Mutating an antibody Fv against a Zn-ribbon OB-fold protein

The target is a bacterial Zn-ribbon domain-containing OB-fold protein.

Target sequence: MEYPLPFERYNSALKKNILLGLKCRQCQKITCPPQMTCQECSSFDLEITELGGTGTIQTYTTIYIAAENRENEVPYVIVLVELEEGPWIMGELSAINPEEASLDMIGKRVRMGNRVFPGDRYSNGSAARPVFYRLD

Starting heavy chain (HC) and light chain (LC), each numbered sequentially: VH: EVQLVQSGAEVKKPGSSVKVSCKASGGTFLNAYISWVRQAPGQGLEWMGAIIVVLDRLNYAQKFQGRVTITADESTSTAYMELSSLRSEDTAVYYCARVSLRDSDSRYWGQGTLVTVSS VL: NFMLTQPHSVSESPGKTVTISCTRSSGSIGNFYVQWYQQRPGSAPTTVIYETNKRPSGVPDRFSGSIDSSSNSASLTISGLKTEDEADYYCQSSDVSTKEKIFGGGTKLTVL

The predicted pose of the binder on its target:
Amino acid sequence: MEYPLPFERYNSALKKNILLGLKCRQCQKITCPPQMTCQECSSFDLEITELGGTGTIQTYTTIYIAAENRENEVPYVIVLVELEEGPWIMGELSAINPEEASLDMIGKRVRMGNRVFPGDRYSNGSAARPVFYRLD
Amino acid sequence: EVQLVQSGAEVKKPGSSVKVSCKASGGTFLNAYISWVRQAPGQGLEWMGAIIVVLDRLNYAQKFQGRVTITADESTSTAYMELSSLRSEDTAVYYCARVSLRDSDSRYWGQGTLVTVSS
Amino acid sequence: NFMLTQPHSVSESPGKTVTISCTRSSGSIGNFYVQWYQQRPGSAPTTVIYETNKRPSGVPDRFSGSIDSSSNSASLTISGLKTEDEADYYCQSSDVSTKEKIFGGGTKLTVL
């Protein structure tokens, strides 16, 4: 059976502000980012679904050392978000002073915004990443 | 709410092609799964093919492979179905139908487009 | 190469319950979602059941869907039958290997 959501397609949809996942027809668990099998039961029987991009911050880290050509982007905050649909995904937390990131953020609600963090400008089809905004 | 409005009825000669449009209003067009289904006079429903718009992912019924082309135009929120090499047995009402990838409860049908193939 | 077989017609009186069957010729029907569509004369179809047993918003709870594994069939059940339920009803399932959608032949429901 052909894999329904190659990462290139997931990334293309994300660049259009559509967050896709895979719903297992056997156990109904949703996987995002996409995987070859269900994270819960290892089934290959997966269907494409769109996720809302809303969830809660589970942890964070502040990035102080940038990759080449991104030195003016540091510092910035990466969050691990538990989406309402279940999956945990990583993304950048925007609209925050990175020096004010703290444990108080854990449990706060966020949404994926209209901005998707683009890949580097030298890479055709490089990964887009979600950008989250606090809901309070 | 989503509305699907299809192009008007057409009369075609055998051997020609027809292109039926399906314009969506409301909702998000990119997250649509859009099917094309036809119904010959007095007959049942027959699935022709579908597109997942954001992925440009197409599936065609084997019966129509090679004669049907399904496309979508994001800028106008419009899906198209083109059927070539028309025969008299292609006389039917052609429907578009939409299911949301976000909310599988969100399901809508267009009003239908009568295509008549006659000399 | 599977078929979905429905009775050609069924009839029942208002207020009663009717069940329309949809039998799959090969492969287990329970492994795939079944949709049910209602088509009134001169109208486009509408969805009354999706994902085997779920109702879209606006569809009355007197419409229900179920699976019977022993007969390899799905059923649409309409309780409290009303005259406006007189329509053609189609079941639909998927062929995962070909990625096609397959419709049943349709059932004409008459409310006497």
């Amino acid at each position: 059976m052909e894999y329904p959501l190659p990462f290139e397609r997931y990334n293309s949809a994300l660049k259009k502000n559509i967050l896709l996942g895979l719903k297992c027809r056997q156990c109904q668990k949703i996987t995002c980012p996409p995987q070859m099998t269900c994270q819960e039961c290892s089934s290959f029987d997966l269907e494409i679904t769109e996720l809302g991009g809303t969830g809660t911050i589970q942890t964070y880290t502040t990035i102080y050392i940038a990759a080449e050509n991104r030195e003016n982007e540091v510092p910035y905050v990466i969050v691990l978000v538990e989406l309402e649909e279940g999956p945990w995904i990583m993304g950048e937390l925007s609209a925050i002073n990175p020096e004010e990131a703290s444990l108080d953020m854990i449990g706060k609600r966020v949404r994926m915004g209209n901005r998707v963090f683009p890949g580097d400008r030298y890479s055709n089809g490089s990964a887009a990443r979600p950008v989250f905004y606090r809901l309070d | 709410e989503v509305q699907l409005v299809q192009s008007g009825a057409e009369v075609k000669k055998p051997g020609s092609s027809v292109k039926v449009s399906c314009k969506a209003s409301g909702g998000t067009f990119l997250n649509a799964y859009i099917s094309w289904v036809r119904q010959a006079p007095g007959q049942g429903l027959e699935w022709m093919g579908a597109i997942i718009v954001v992925l440009d992912r197409l599936n065609y019924a084997q019966k129509f492979q090679g004669r049907v082309t399904i496309t979508a135009d994001e800028s106008t929120s419009t899906a198209y179905m083109e059927l070539s090499s028309l025969r008299s047995e292609d006389t039917a009402v052609y429907y578009c139908a939409r299911v949301s990838l976000r909310d599988s409860d969100s399901r809508y049908w267009g009003q239908g487009t009568l295509v008549t193939v006659s000399s | 190469n599977f078929m979905l077989t429905q009775p050609h017609s069924v009839s029942e009186s208002p207020g009663k319950t009717v069940t329309i069957s949809c039998t799959r010729s090969s492969g287990s029907i329970g492994n795939f979602y079944v949709q049910w569509y209602q088509q009134r004369p001169g109208s486009a179809p509408t969805t009354v059941i999706y994902e085997t047993n779920k109702r879209p918003s606006g569809v009355p709870d007197r419409f229900s869907g179920s699976i019977d594994s022993s007969s390899n069939s799905a059923s649409l059940t309409i309780s409290g039958l009303k005259t406006e339920d007189e329509a053609d009803y189609y079941c639909q399932s998927s062929d995962v290997s070909t990625k096609e959608k397959i419709f049943g032949g349709g059932t004409k429901l008459t409310v006497l």

All structures and binding changes described here are computed predictions, not experimental observations.

Introduced together, L to E at HC position 30 and R to Y at HC position 102 are a large setback for predicted binding. In the parent sequence, HC L30 rests against target K16 and I18, and HC R102 against target E50 and G52. The mutant cannot be placed reliably. Lost hydrophobic packing, or lost positive charge near target E50, could be responsible.

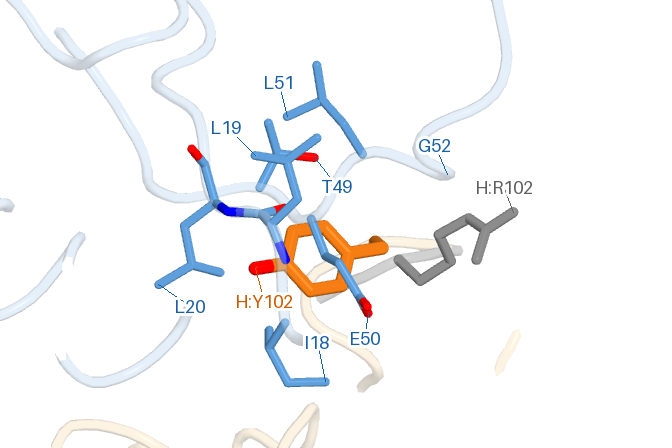
HC R to Y at position 102, overlaid on the parent pose near target E50 and G52, with the old side chain gray, the new one orange and target residues blue. These views use one predicted model apiece and draw its polar contacts as dashes; the text counts only contacts that most of the models share.

With N to L at HC position 31 and R to E at HC position 102, the binder's modelled hold loosens sharply, and no dependable pose emerges. Leucine cannot keep the hydrogen bond from HC N31 to target E50, and the new glutamate may repel that same acidic residue.

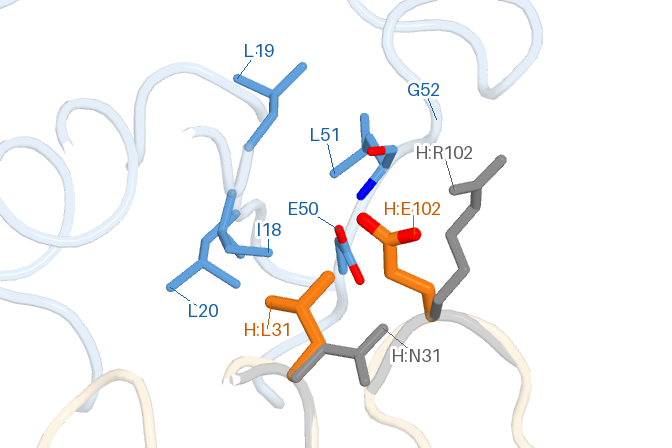
HC N to L at position 31 and R to E at position 102, overlaid on the parent pose near target E50.

When you put in L to Y at HC position 55 and R to Y at HC position 102, predicted affinity falls steeply. HC L55 nestles among target L5, R9 and L20, where tyrosine may be too bulky. However, the mutant's placement is uncertain, and losing the arginine could also explain the drop.

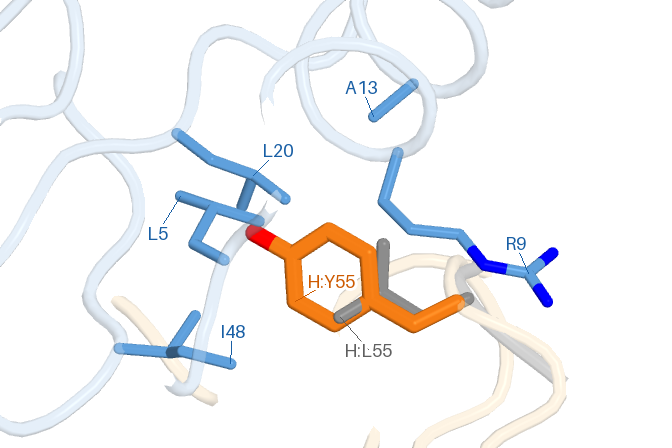
HC L to Y at position 55, overlaid on the parent pose near target L5, R9 and L20.

Introduced together, R to M at HC position 57 and S to Y at LC position 94 improve predicted binding. In CDR-H2, the arginine's hydrogen bond to the target P4 backbone gives way to methionine packing against target R9 and I48. A neutral, flexible side chain plausibly suits a spot between a positive charge and a hydrophobic residue. LC position 94 makes no consistent contact before or after, though a contribution cannot be excluded. This mutant becomes the parent sequence.

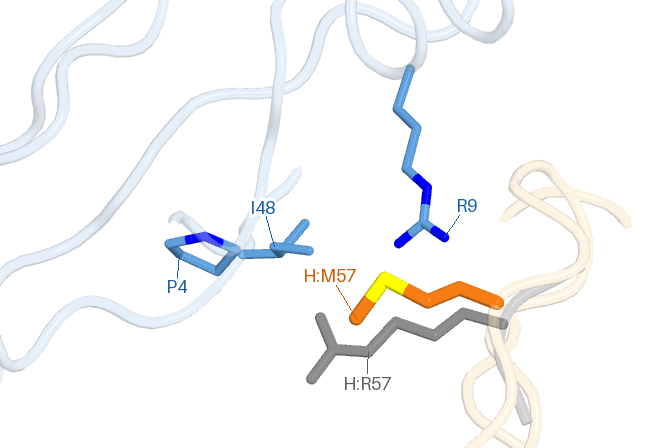
HC R to M at position 57, with target P4, R9 and I48.

With V to L at HC position 54 and F to Y at LC position 32, the computed hold loosens. HC L54 keeps target A13 and I18 but trades K16 for L20, while HC L30 loses target K16 and I18, suggesting that the extra bulk displaces a neighboring loop. LC Y32 touches target D45 but lacks the phenylalanine's contact with R25. Neither mutation is kept.

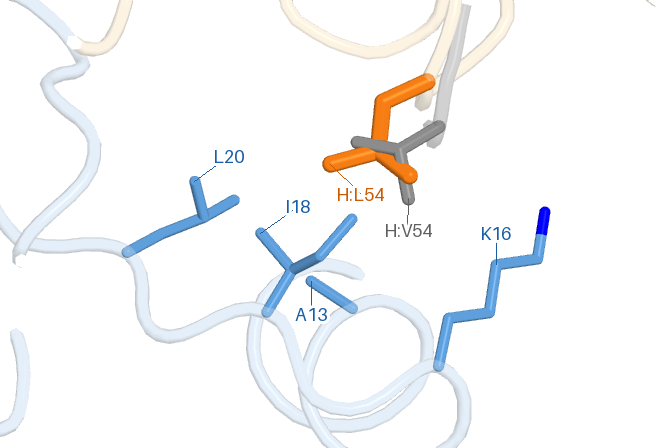
HC V to L at position 54, with target A13, K16, I18 and L20.

When you put in L to G at HC position 55 and R to K at HC position 102, expected affinity drops greatly, leaving no trustworthy pose. Glycine removes the side chain that meets target L5, R9 and L20. Lysine preserves the charge near target E50, so that charge alone appears insufficient to hold the interface together.

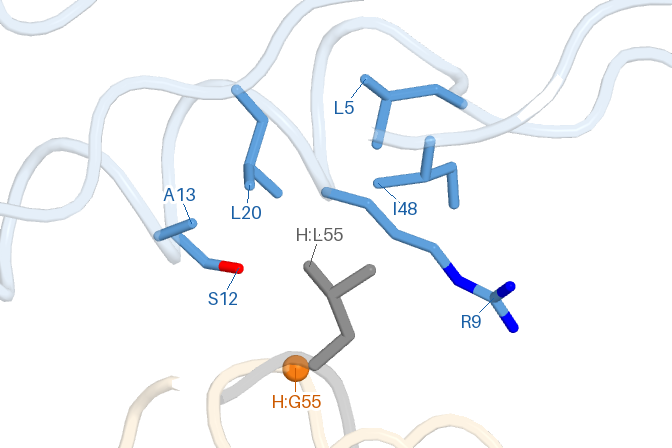
HC L to G at position 55, overlaid on the parent pose near target L5, R9 and L20.

Introduced into the LC, F to Y at position 32 and V to S at position 96 are an improvement for modelled binding. The ring at LC position 32 still lies against target R25, and tyrosine adds a hydrogen bond to target D45. LC S96 grazes D45, whereas valine has no stable contact. The same tyrosine fares worse alongside HC L54, which points to that leucine as the earlier problem, or to the serine as a help here. Both mutations enter the parent sequence.

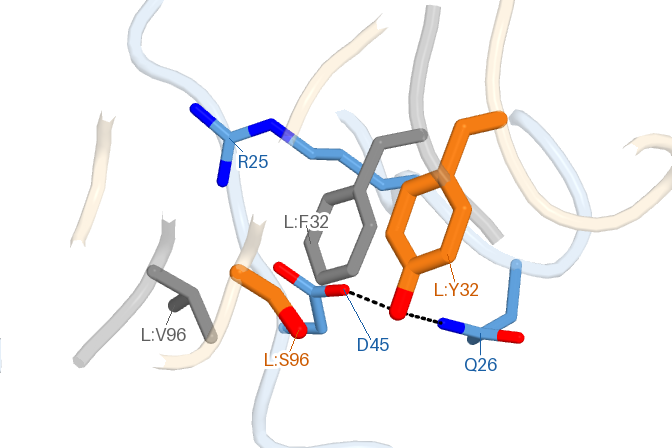
LC F to Y at position 32 and V to S at position 96, with target R25 and D45.

With V to S at HC position 54 and R to H at HC position 102, the predicted hold becomes much looser. The new contacts are uncertain, but polar serine probably covers target A13 and I18 poorly, and histidine offers target E50 less reach and charge than arginine.

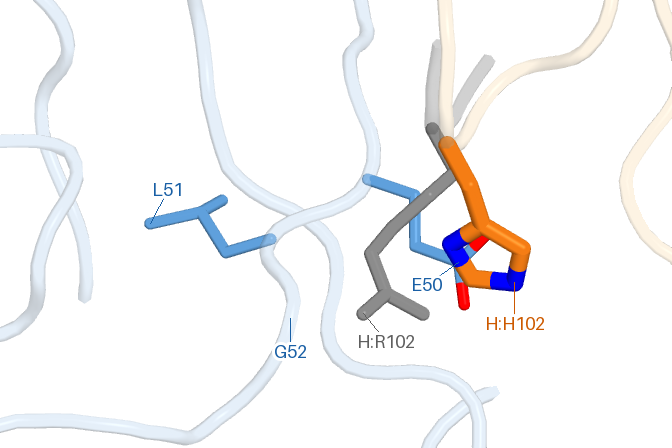
HC R to H at position 102, overlaid on the parent pose near target E50 and G52.

When you put in L to N at HC position 101 and Y to Q at LC position 33, computed affinity falls sharply, with no reliable placement. In the parent sequence, LC Y33 hydrogen bonds to target K23 and lies against K23 and Q28, packing that glutamine may not reproduce. HC L101 bonds to target T49 and E50 through its backbone, so asparagine might act indirectly by reshaping CDR-H3.

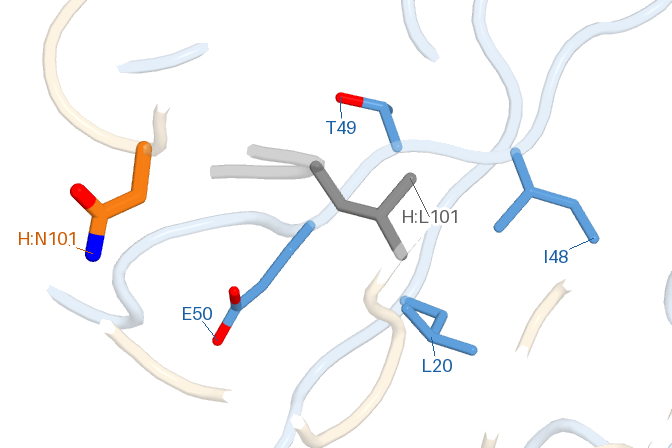
HC L to N at position 101, overlaid on the parent pose near target T49 and E50.

Introduced into the LC, Y to F at position 94 and S to G at position 96 are about neutral for predicted binding. LC Y94 now leans on target R25, and phenylalanine does likewise, suggesting that the hydroxyl is dispensable. LC position 96 swaps a marginal contact with target D45 for one with M1. The parent sequence stays.

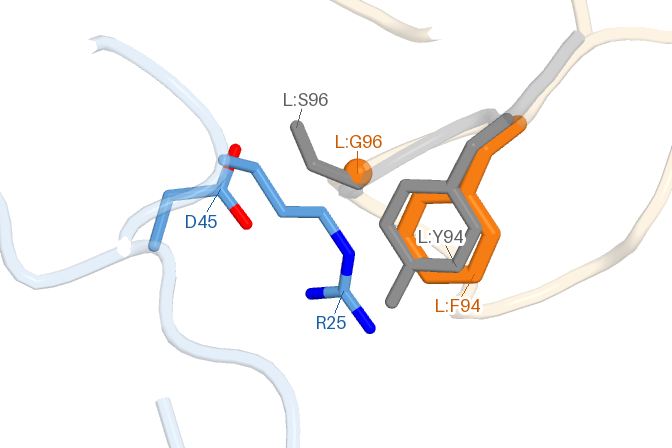
LC Y to F at position 94 and S to G at position 96, with target R25 and D45.

With L to W at HC position 30 and V to D at HC position 54, the modelled hold weakens greatly and the pose is unresolved. Both original residues touch target I18. Tryptophan may crowd this patch, and burying an aspartate against it is likely costly.

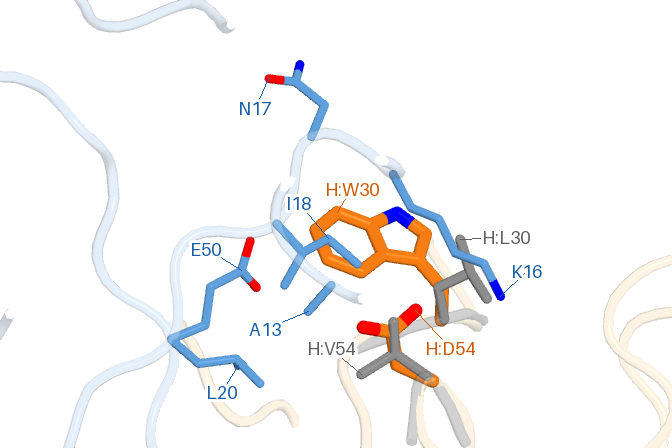
HC L to W at position 30 and V to D at position 54, overlaid on the parent pose near target A13, K16 and I18.

When you put in N to Y at LC position 31 and E to L at LC position 51, predicted affinity falls. Tyrosine touches target Q26, as asparagine does, but leucine gives up the salt bridge from LC E51 to target K23. That loss seems the likelier cause.

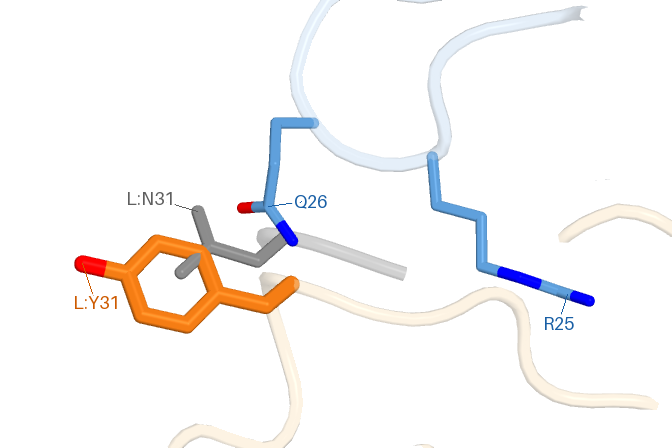
LC N to Y at position 31, with target R25 and Q26.

Introduced together, I to K at HC position 52 and E to Q at LC position 51 are a severe setback for computed binding. No convincing pose remains. Lysine probably suits target I48 less than the hydrophobic isoleucine does, and glutamine lacks the charge to pair with target K23.

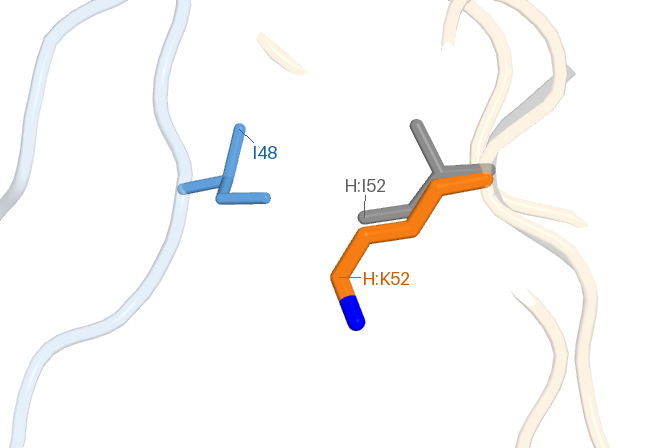
HC I to K at position 52, overlaid on the parent pose near target I48.

With V to P at HC position 54 and Y to W at LC position 94, the expected hold loosens drastically, and the new contacts cannot be trusted. Proline could distort CDR-H2 where valine meets target A13 and I18, or tryptophan could be too large beside target R25.

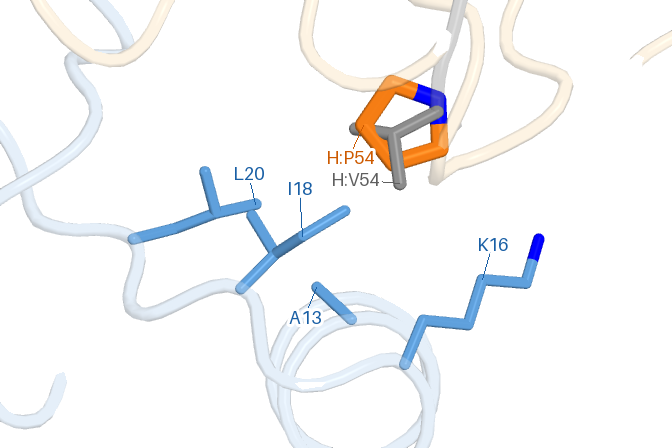
HC V to P at position 54, with target A13, K16 and I18.

When you put in L to T at HC position 58 and Y to K at LC position 32, predicted affinity rises. LC K32 replaces the tyrosine's contacts at target R25 and D45 with a salt bridge to D45, plausibly a better match for that acid. LC S96 gains a hydrogen bond to target D45, and the LC N31 backbone gains one to target Q28. HC position 58 has no lasting contact either way, so its share is unexplained. Both mutations are kept.

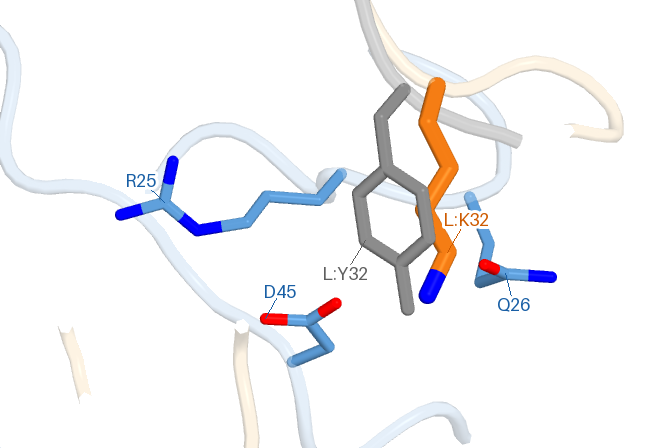
LC Y to K at position 32, with target R25, Q26 and D45.

This mutant is the best overall, with a confidently modelled interface and far better predicted binding than the start. It carries HC M57 and T58, and LC K32, Y94 and S96.

Final sequence: VH: EVQLVQSGAEVKKPGSSVKVSCKASGGTFLNAYISWVRQAPGQGLEWMGAIIVVLDMTNYAQKFQGRVTITADESTSTAYMELSSLRSEDTAVYYCARVSLRDSDSRYWGQGTLVTVSS VL: NFMLTQPHSVSESPGKTVTISCTRSSGSIGNKYVQWYQQRPGSAPTTVIYETNKRPSGVPDRFSGSIDSSSNSASLTISGLKTEDEADYYCQSYDSSTKEKIFGGGTKLTVL

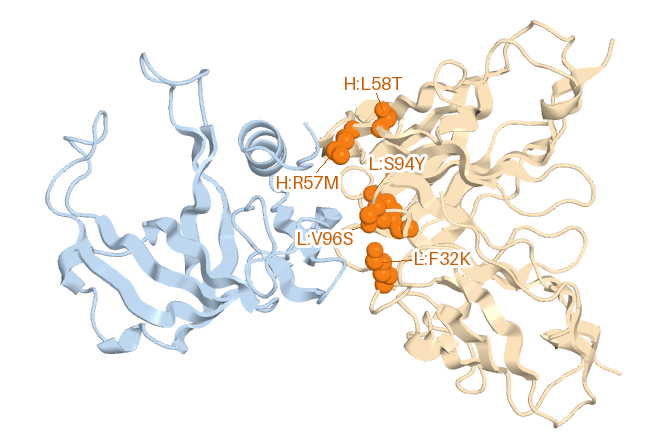
The final complex, with the target pale blue, the binder pale orange and side chains that differ from the start as orange spheres.

Because the mutations come in pairs, preferences at single positions are inferences. The predictions favor moderately sized hydrophobic side chains at HC L30, I52, V54, L55 and M57, covering the target helix at R9, A13 and K16 and nearby I18, L20 and I48. They also favor keeping HC N31, the HC L101 backbone and HC R102 around target E50.

On the LC, they favor complementary charges and hydrogen bonds: K32 and S96 for target D45, and E51 and Y33 for target K23, with a tyrosine or phenylalanine ring at position 94 against target R25. They disfavor replacing HC R102, removing the charge of LC E51, and bringing charge, extra bulk, cavities or proline into the hydrophobic HC patch.